Scientist: What surface does this nanobody cover on the biotin carboxyl carrier protein of bacterial acetyl-CoA carboxylase?

Colleague: A stretch of strands and neighbouring loops, where a hydrophobic patch lies beside several lysines. The structures and binding effects we discuss are all computed, and none is measured.

Scientist: Here is the target: MAVKAQISGVFYRAAGPGEAVFVEVGTLVRKGQTLALLESMKLFSKIKASADGEVAEICVQNEDAVSGGQVLFRLKRL

And the starting nanobody: QVQLAETGGGLVQPGGARTLSCAASESISRFISMGWYRQAPGKPRELVAEIDSNGSTTYGDSLKGRFTISRDNAANTVNLQMNNLAPEDTALYYCNAAIVRRRRLYEYWGQGTQVTVSS

The predicted pose of the binder on its target:
Amino acid sequence: MAVKAQISGVFYRAAGPGEAVFVEVGTLVRKGQTLALLESMKLFSKIKASADGEVAEICVQNEDAVSGGQVLFRLKRL
Amino acid sequence: QVQLAETGGGLVQPGGARTLSCAASESISRFISMGWYRQAPGKPRELVAEIDSNGSTTYGDSLKGRFTISRDNAANTVNLQMNNLAPEDTALYYCNAAIVRRRRLYEYWGQGTQVTVSS
């Protein structure tokens, strides 16, 4: 199950500089849980888990530029 | 510091309805998301409903169709309309809000309001 960027922007793995990442591969997540932040034109949005599950893959790195529709995470249902 | 205050909890009969309100100490337009979570005894906290700054809504899987989240900009509240309540909806309901300041996400939680659906 893929979690995609809704728009182009910059991908962040943590709440702020020096903070622990929201999730890692293997983290159990609930629907709506914040996985990352996306910054576009100085406005932030949350990247949220689309379902309960486990993070199977993190497809991009912190501070990567991403495009709308790009896969950011893969989740597996448990 | 952002403060969130929930109101509207209480005892309700099965099949009944209730509206929860969350008042914020800052303009709700400043948050990137606001929402409601609930926690029943012995269970993890779960998403009930969330509304993002662009108006997009997300609901918990088992709650779709009975609950509606909305924003009231004039009252500066985020409201949860709950219909057709059942004993399994008994929980402490928390307001949650997120804001980004200086490129850092902050989350705030209210103290919660109890909704009890009695048999």

Numbering is sequential along each chain, not an antibody scheme. Each trial mutates the parent, the best nanobody so far. What happens with glutamate 50 to arginine, in CDR2? Glu50 forms salt bridges with the target's Lys46 and Lys48.

Colleague: It is predicted to be severely damaging, and no reliable binding pose emerges. A positive side chain facing those lysines probably turns attraction into repulsion.

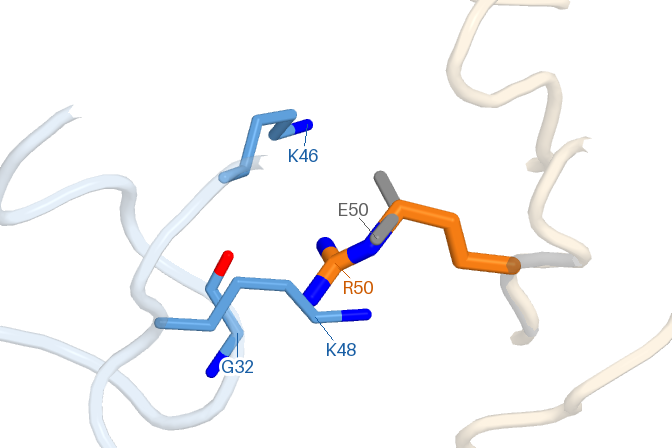
Glutamate 50 to arginine, overlaid on the parent's pose near target Gly32, Lys46 and Lys48, with the old side chain gray, the new one orange and target residues blue. Dashes in these pictures mark polar contacts in a single prediction; the discussion ignores those that don't recur across predictions.

Scientist: And serine 33 to isoleucine? This CDR1 serine hydrogen-bonds to target Lys46.

Colleague: That variant is a much poorer predicted binder, with no dependable pose. Isoleucine lacks the hydroxyl and may be too bulky beside the lysine.

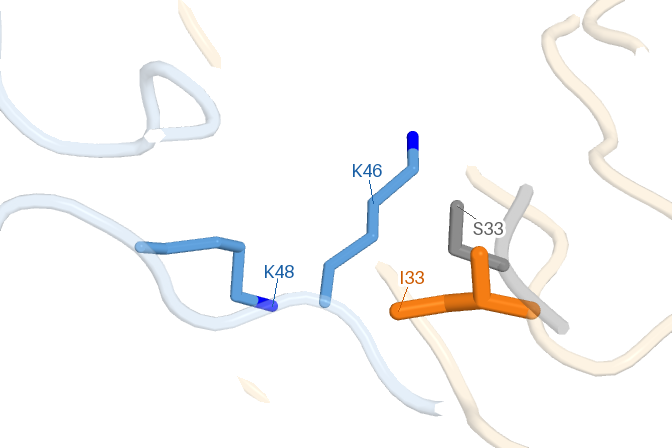
Serine 33 to isoleucine, with target Lys46 and Lys48.

Scientist: In CDR3, Leu105 rests against target Ala15, Phe22 and Leu37, and its backbone hydrogen-bonds to that of Ala15. What about leucine 105 to isoleucine?

Colleague: The swap is predicted to be highly damaging, leaving the placement uncertain. Isoleucine is just as hydrophobic but branches next to the backbone, which may fit this patch badly.

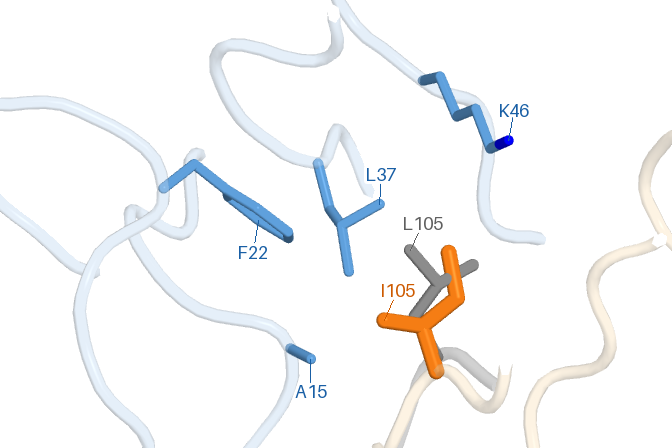
Leucine 105 to isoleucine, with target Ala15, Phe22, Leu37 and Lys46.

Scientist: Suppose leucine 105 to valine comes with valine 100 to tryptophan. Val100, also in CDR3, lies against target Phe44.

Colleague: Together they give a poorer predicted binder. Trp100 reaches target Leu37 as well as Phe44, while Val105 keeps only its Ala15 contacts. The pose shifts: binder Ser53 gains a hydrogen bond to the Phe44 backbone, but Tyr59 and Asp61 lose target Lys31, and Glu107 loses target Lys46. Valine may be too short, though tryptophan's bulk could also be responsible.

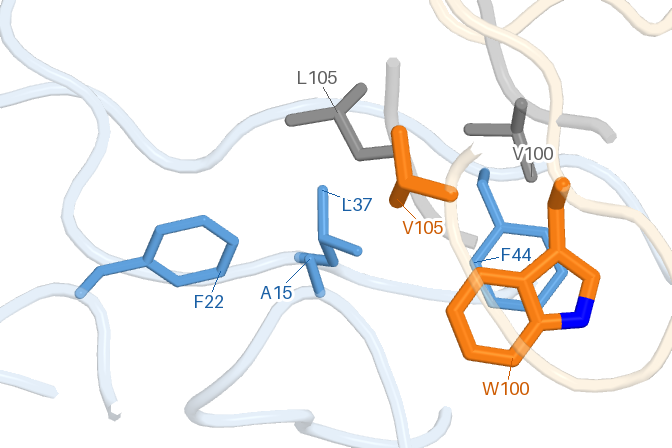
Leucine 105 to valine and valine 100 to tryptophan, with target Ala15, Phe22, Leu37 and Phe44.

Scientist: How about leucine 105 to asparagine with arginine 103 to leucine? Arg103 is another CDR3 residue leaning on target Phe44.

Colleague: This pair is predicted to be very damaging, and no convincing pose is found. A polar amide probably suits Leu105's hydrophobic patch poorly, but the two effects can't be separated.

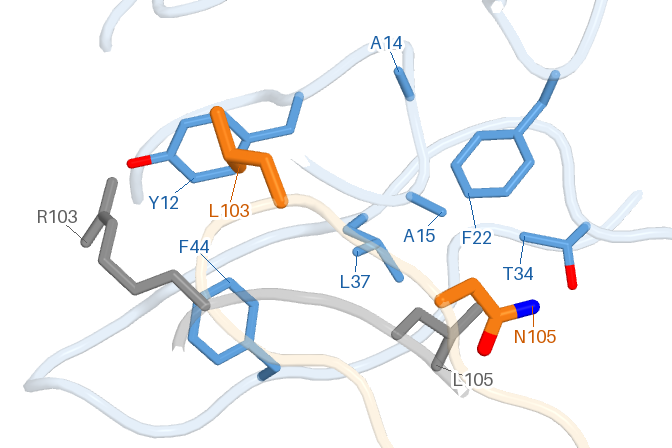
Arginine 103 to leucine and leucine 105 to asparagine, overlaid on the parent's pose near target Tyr12, Ala15, Phe22, Leu37 and Phe44.

Scientist: And leucine 105 to methionine, at that same patch?

Colleague: It is predicted to be advantageous and becomes the parent. Met105 keeps the backbone bond and the packing against target Ala15, Phe22 and Leu37, while binder Ile32 eases away from target Lys46. Those contacts don't explain the gain, though a longer, flexible side chain may settle in more snugly.

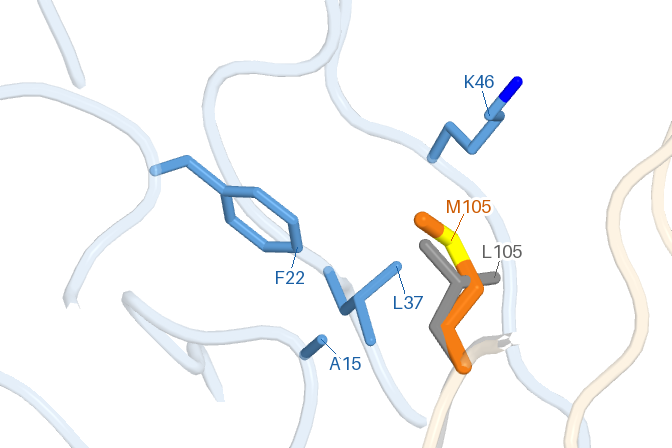
Leucine 105 to methionine, with target Ala15, Phe22, Leu37 and Lys46.

Scientist: What about tyrosine 59 to valine with arginine 103 to leucine? Tyr59, in CDR2, makes a backbone hydrogen bond to target Lys31. Arg103 now only grazes the target around Tyr12, Pro17 and Phe44.

Colleague: The result is a poorer predicted binder. Leu103 packs against Phe44, but Val59 has no lasting target contact, and binder Lys64 comes close to target Lys31. The lost bond and neighbouring positive charges could explain it, although neither mutation is isolated.

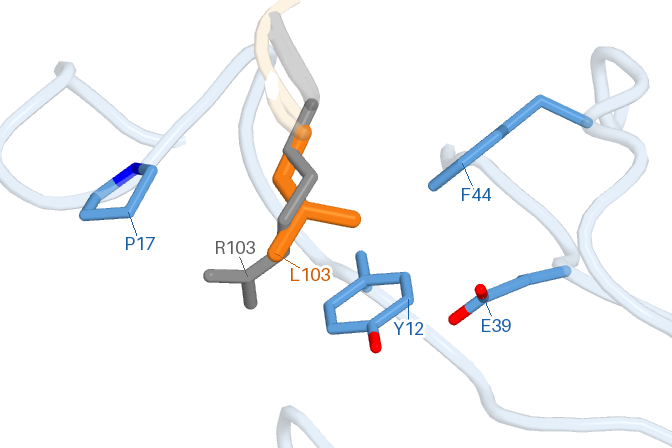
Arginine 103 to leucine, with target Tyr12, Pro17, Glu39 and Phe44.

Scientist: Take asparagine 96 to glutamine with arginine 104 to leucine, both in CDR3. Asn96 brushes target Lys46, while Arg104 contacts target Gly16 and forms a salt bridge with Glu19.

Colleague: The combination is predicted to be strongly damaging. Gln96 remains marginal, and Leu104 lies against target Ala15 and Glu19 with no charge to offer. Losing the salt bridge is a plausible cause, but glutamine may contribute.

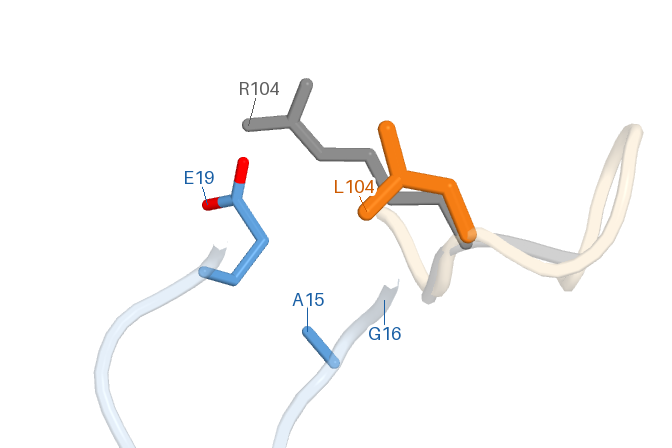
Arginine 104 to leucine, with target Ala15, Gly16 and Glu19.

Scientist: And isoleucine 32 to tryptophan with aspartate 52 to glutamate? Ile32, in CDR1, lightly touches target Phe44 and Lys46. Asp52, in CDR2, has a salt bridge with target Lys48.

Colleague: That makes a far poorer predicted binder, without a trustworthy pose. Both side chains grow, so either might crowd the target strand, even though glutamate preserves the charge.

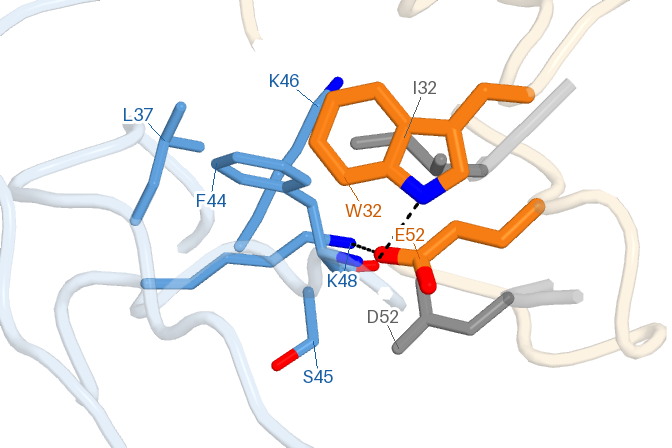
Isoleucine 32 to tryptophan and aspartate 52 to glutamate, with target Phe44, Ser45, Lys46 and Lys48.

Scientist: What does serine 33 to asparagine do? The parent's serine both packs against and hydrogen-bonds to target Lys46.

Colleague: It is predicted to be severely damaging. Asn33 still touches Lys46 but without the hydrogen bond. Binder Arg103 gains packing on target Phe44, yet Glu50 loses its salt bridge to Lys46, and Asp52 its bridge to Lys48. Considering isoleucine too, this position seems to need a small side chain, and polarity alone is insufficient.

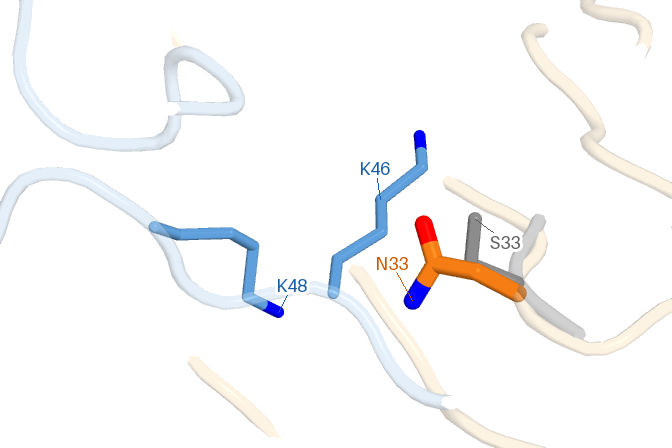
Serine 33 to asparagine, with target Lys46 and Lys48.

Scientist: And glutamate 50 to glutamine, where the glutamate pairs with those target lysines?

Colleague: This too is a much poorer predicted binder. Gln50 only skims target Gly32, Lys46 and Lys48, although binder Arg103 settles against target Phe44. Glutamine has nearly glutamate's shape, so the negative charge is probably what matters.

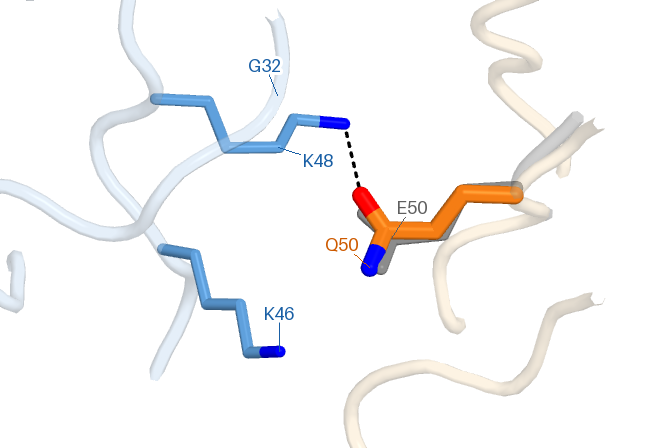
Glutamate 50 to glutamine, with target Gly32, Lys46 and Lys48.

Scientist: What about isoleucine 32 to arginine alone, given its faint contact with target Phe44 and Lys46?

Colleague: The mutation is predicted to be highly damaging, and the pose is unresolved. Arginine brings length and positive charge near Lys46, and either might interfere. A light contact need not mean spare room.

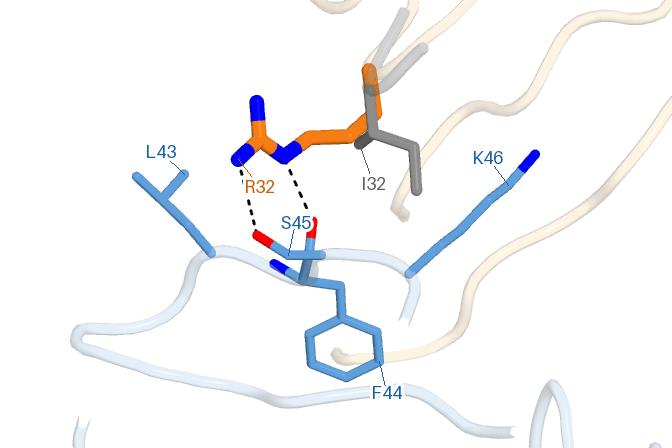
Isoleucine 32 to arginine, with target Leu43, Phe44, Ser45 and Lys46.

Scientist: In CDR2, Thr58 hydrogen-bonds to target Lys48. How does threonine 58 to methionine fare?

Colleague: It yields a better predicted binder, which is carried forward. Met58 trades the hydrogen bond for packing against target Lys31 and Lys48, and framework Leu47 of the binder now meets Lys31 too. Lysines have long hydrocarbon stems, which probably offer methionine a useful surface.

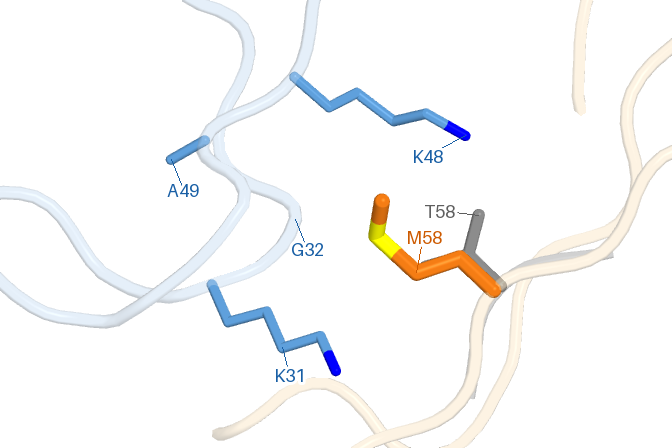
Threonine 58 to methionine, with target Lys31, Gly32, Lys48 and Ala49.

Scientist: And glutamate 107 to tyrosine? This CDR3 glutamate forms a salt bridge with target Lys46.

Colleague: Tyrosine is predicted to be very damaging, with no credible pose. It removes a negative charge near the lysine and adds a ring that may not fit.

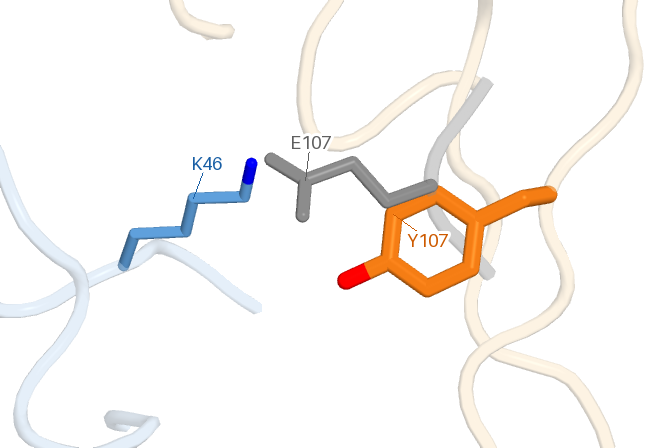
Glutamate 107 to tyrosine, with target Lys46.

Scientist: What if that salt-bridging residue changes differently, glutamate 107 to isoleucine?

Colleague: That is predicted to be damaging, though less severely. Ile107 makes no consistent target contact, and binder Arg103 loses a salt bridge it has in the parent with target Glu39. Both replacements suggest that the acid helps, perhaps partly by positioning CDR3.

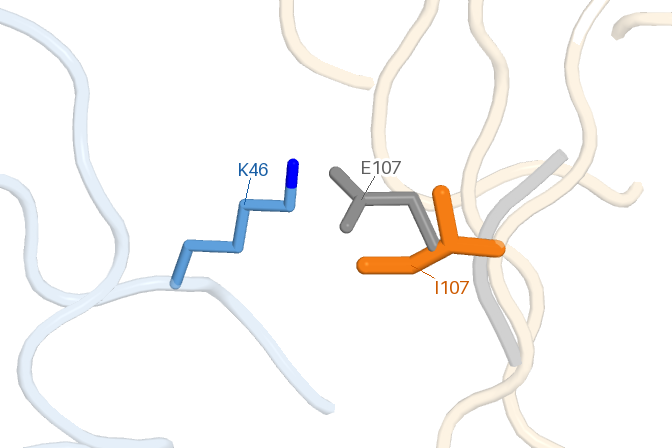
Glutamate 107 to isoleucine, with target Lys46.

Scientist: Consider methionine 58 to aspartate with methionine 105 to phenylalanine. Met58 lies along target Lys31 and Lys48. Met105 has the Ala15 backbone bond and touches target Ala15, Phe22, Leu37 and now Lys46.

Colleague: The pair is predicted to be advantageous and becomes the parent. Asp58 forms a salt bridge with Lys48, and Phe105 keeps all of methionine's contacts. Elsewhere on the binder, Asp52 and Glu107 lose their salt bridges, and Arg104 leaves target Gly16. Aspartate may take over from Asp52 while the ring fills the patch better, but this trial can't divide the credit.

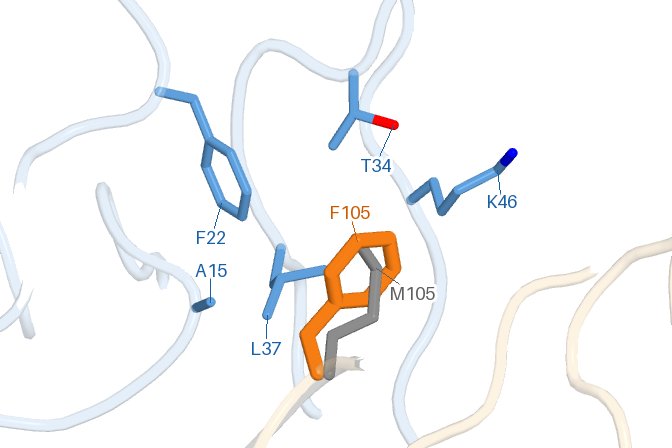
Methionine 105 to phenylalanine, with target Ala15, Phe22, Thr34, Leu37 and Lys46.

Scientist: And phenylalanine 105 to leucine, replacing the ring that spans those target residues?

Colleague: Leucine gives a poorer predicted binder. It keeps the backbone bond and target Ala15, Phe22 and Leu37 but no longer reaches Lys46, while binder Arg104 regains target Gly16. Phenylalanine therefore outperforms leucine here, probably by covering more surface, though this doesn't rank it against methionine.

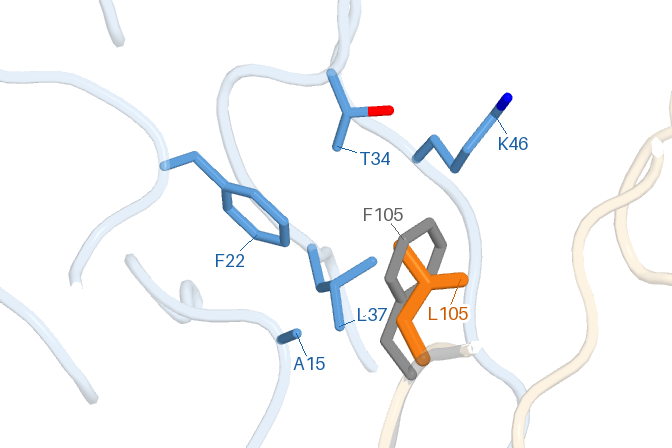
Phenylalanine 105 to leucine, with target Ala15, Phe22, Thr34, Leu37 and Lys46.

Scientist: Which design comes out best overall?

Colleague: The one with Asp58 and Phe105, its only differences from the start. It is a far better predicted binder than the starting nanobody, with a confidently modelled interface.

Its sequence is: QVQLAETGGGLVQPGGARTLSCAASESISRFISMGWYRQAPGKPRELVAEIDSNGSTDYGDSLKGRFTISRDNAANTVNLQMNNLAPEDTALYYCNAAIVRRRRFYEYWGQGTQVTVSS

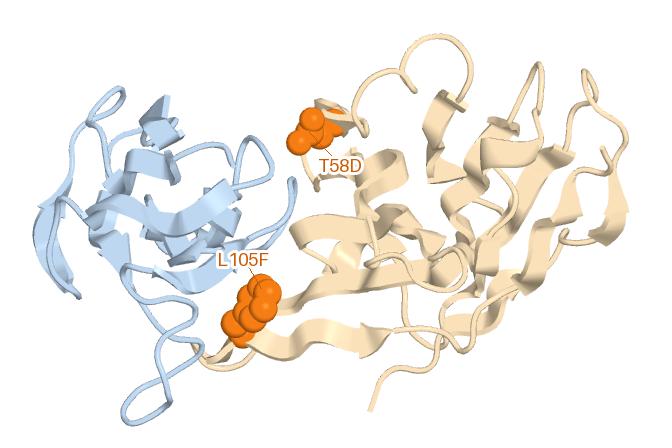
The final complex, with the target pale blue, the binder pale orange and the side chains that differ from the start as orange spheres.

Scientist: So what does this target want from a binder?

Colleague: The predictions favor acids facing the target's lysines, especially binder Glu50 against Lys46 and Lys48, with a small Ser33 hydrogen-bonding alongside. Binder position 58 can use methionine for packing or, at least together with Phe105, aspartate for a salt bridge. Position 105 does best with a large hydrophobic side chain, phenylalanine or methionine, over target Ala15, Phe22 and Leu37.

Around that core, they favor keeping binder Arg104 opposite target Glu19, Val100 and Arg103 against target Phe44, and Tyr59 and Asp61 at target Lys31, although evidence for these comes from paired mutations or contacts alone. They argue against neutral or positive residues at binder position 50, larger ones at 32 or 33, short, polar or beta-branched ones at 105, and hydrophobic replacements for Glu107.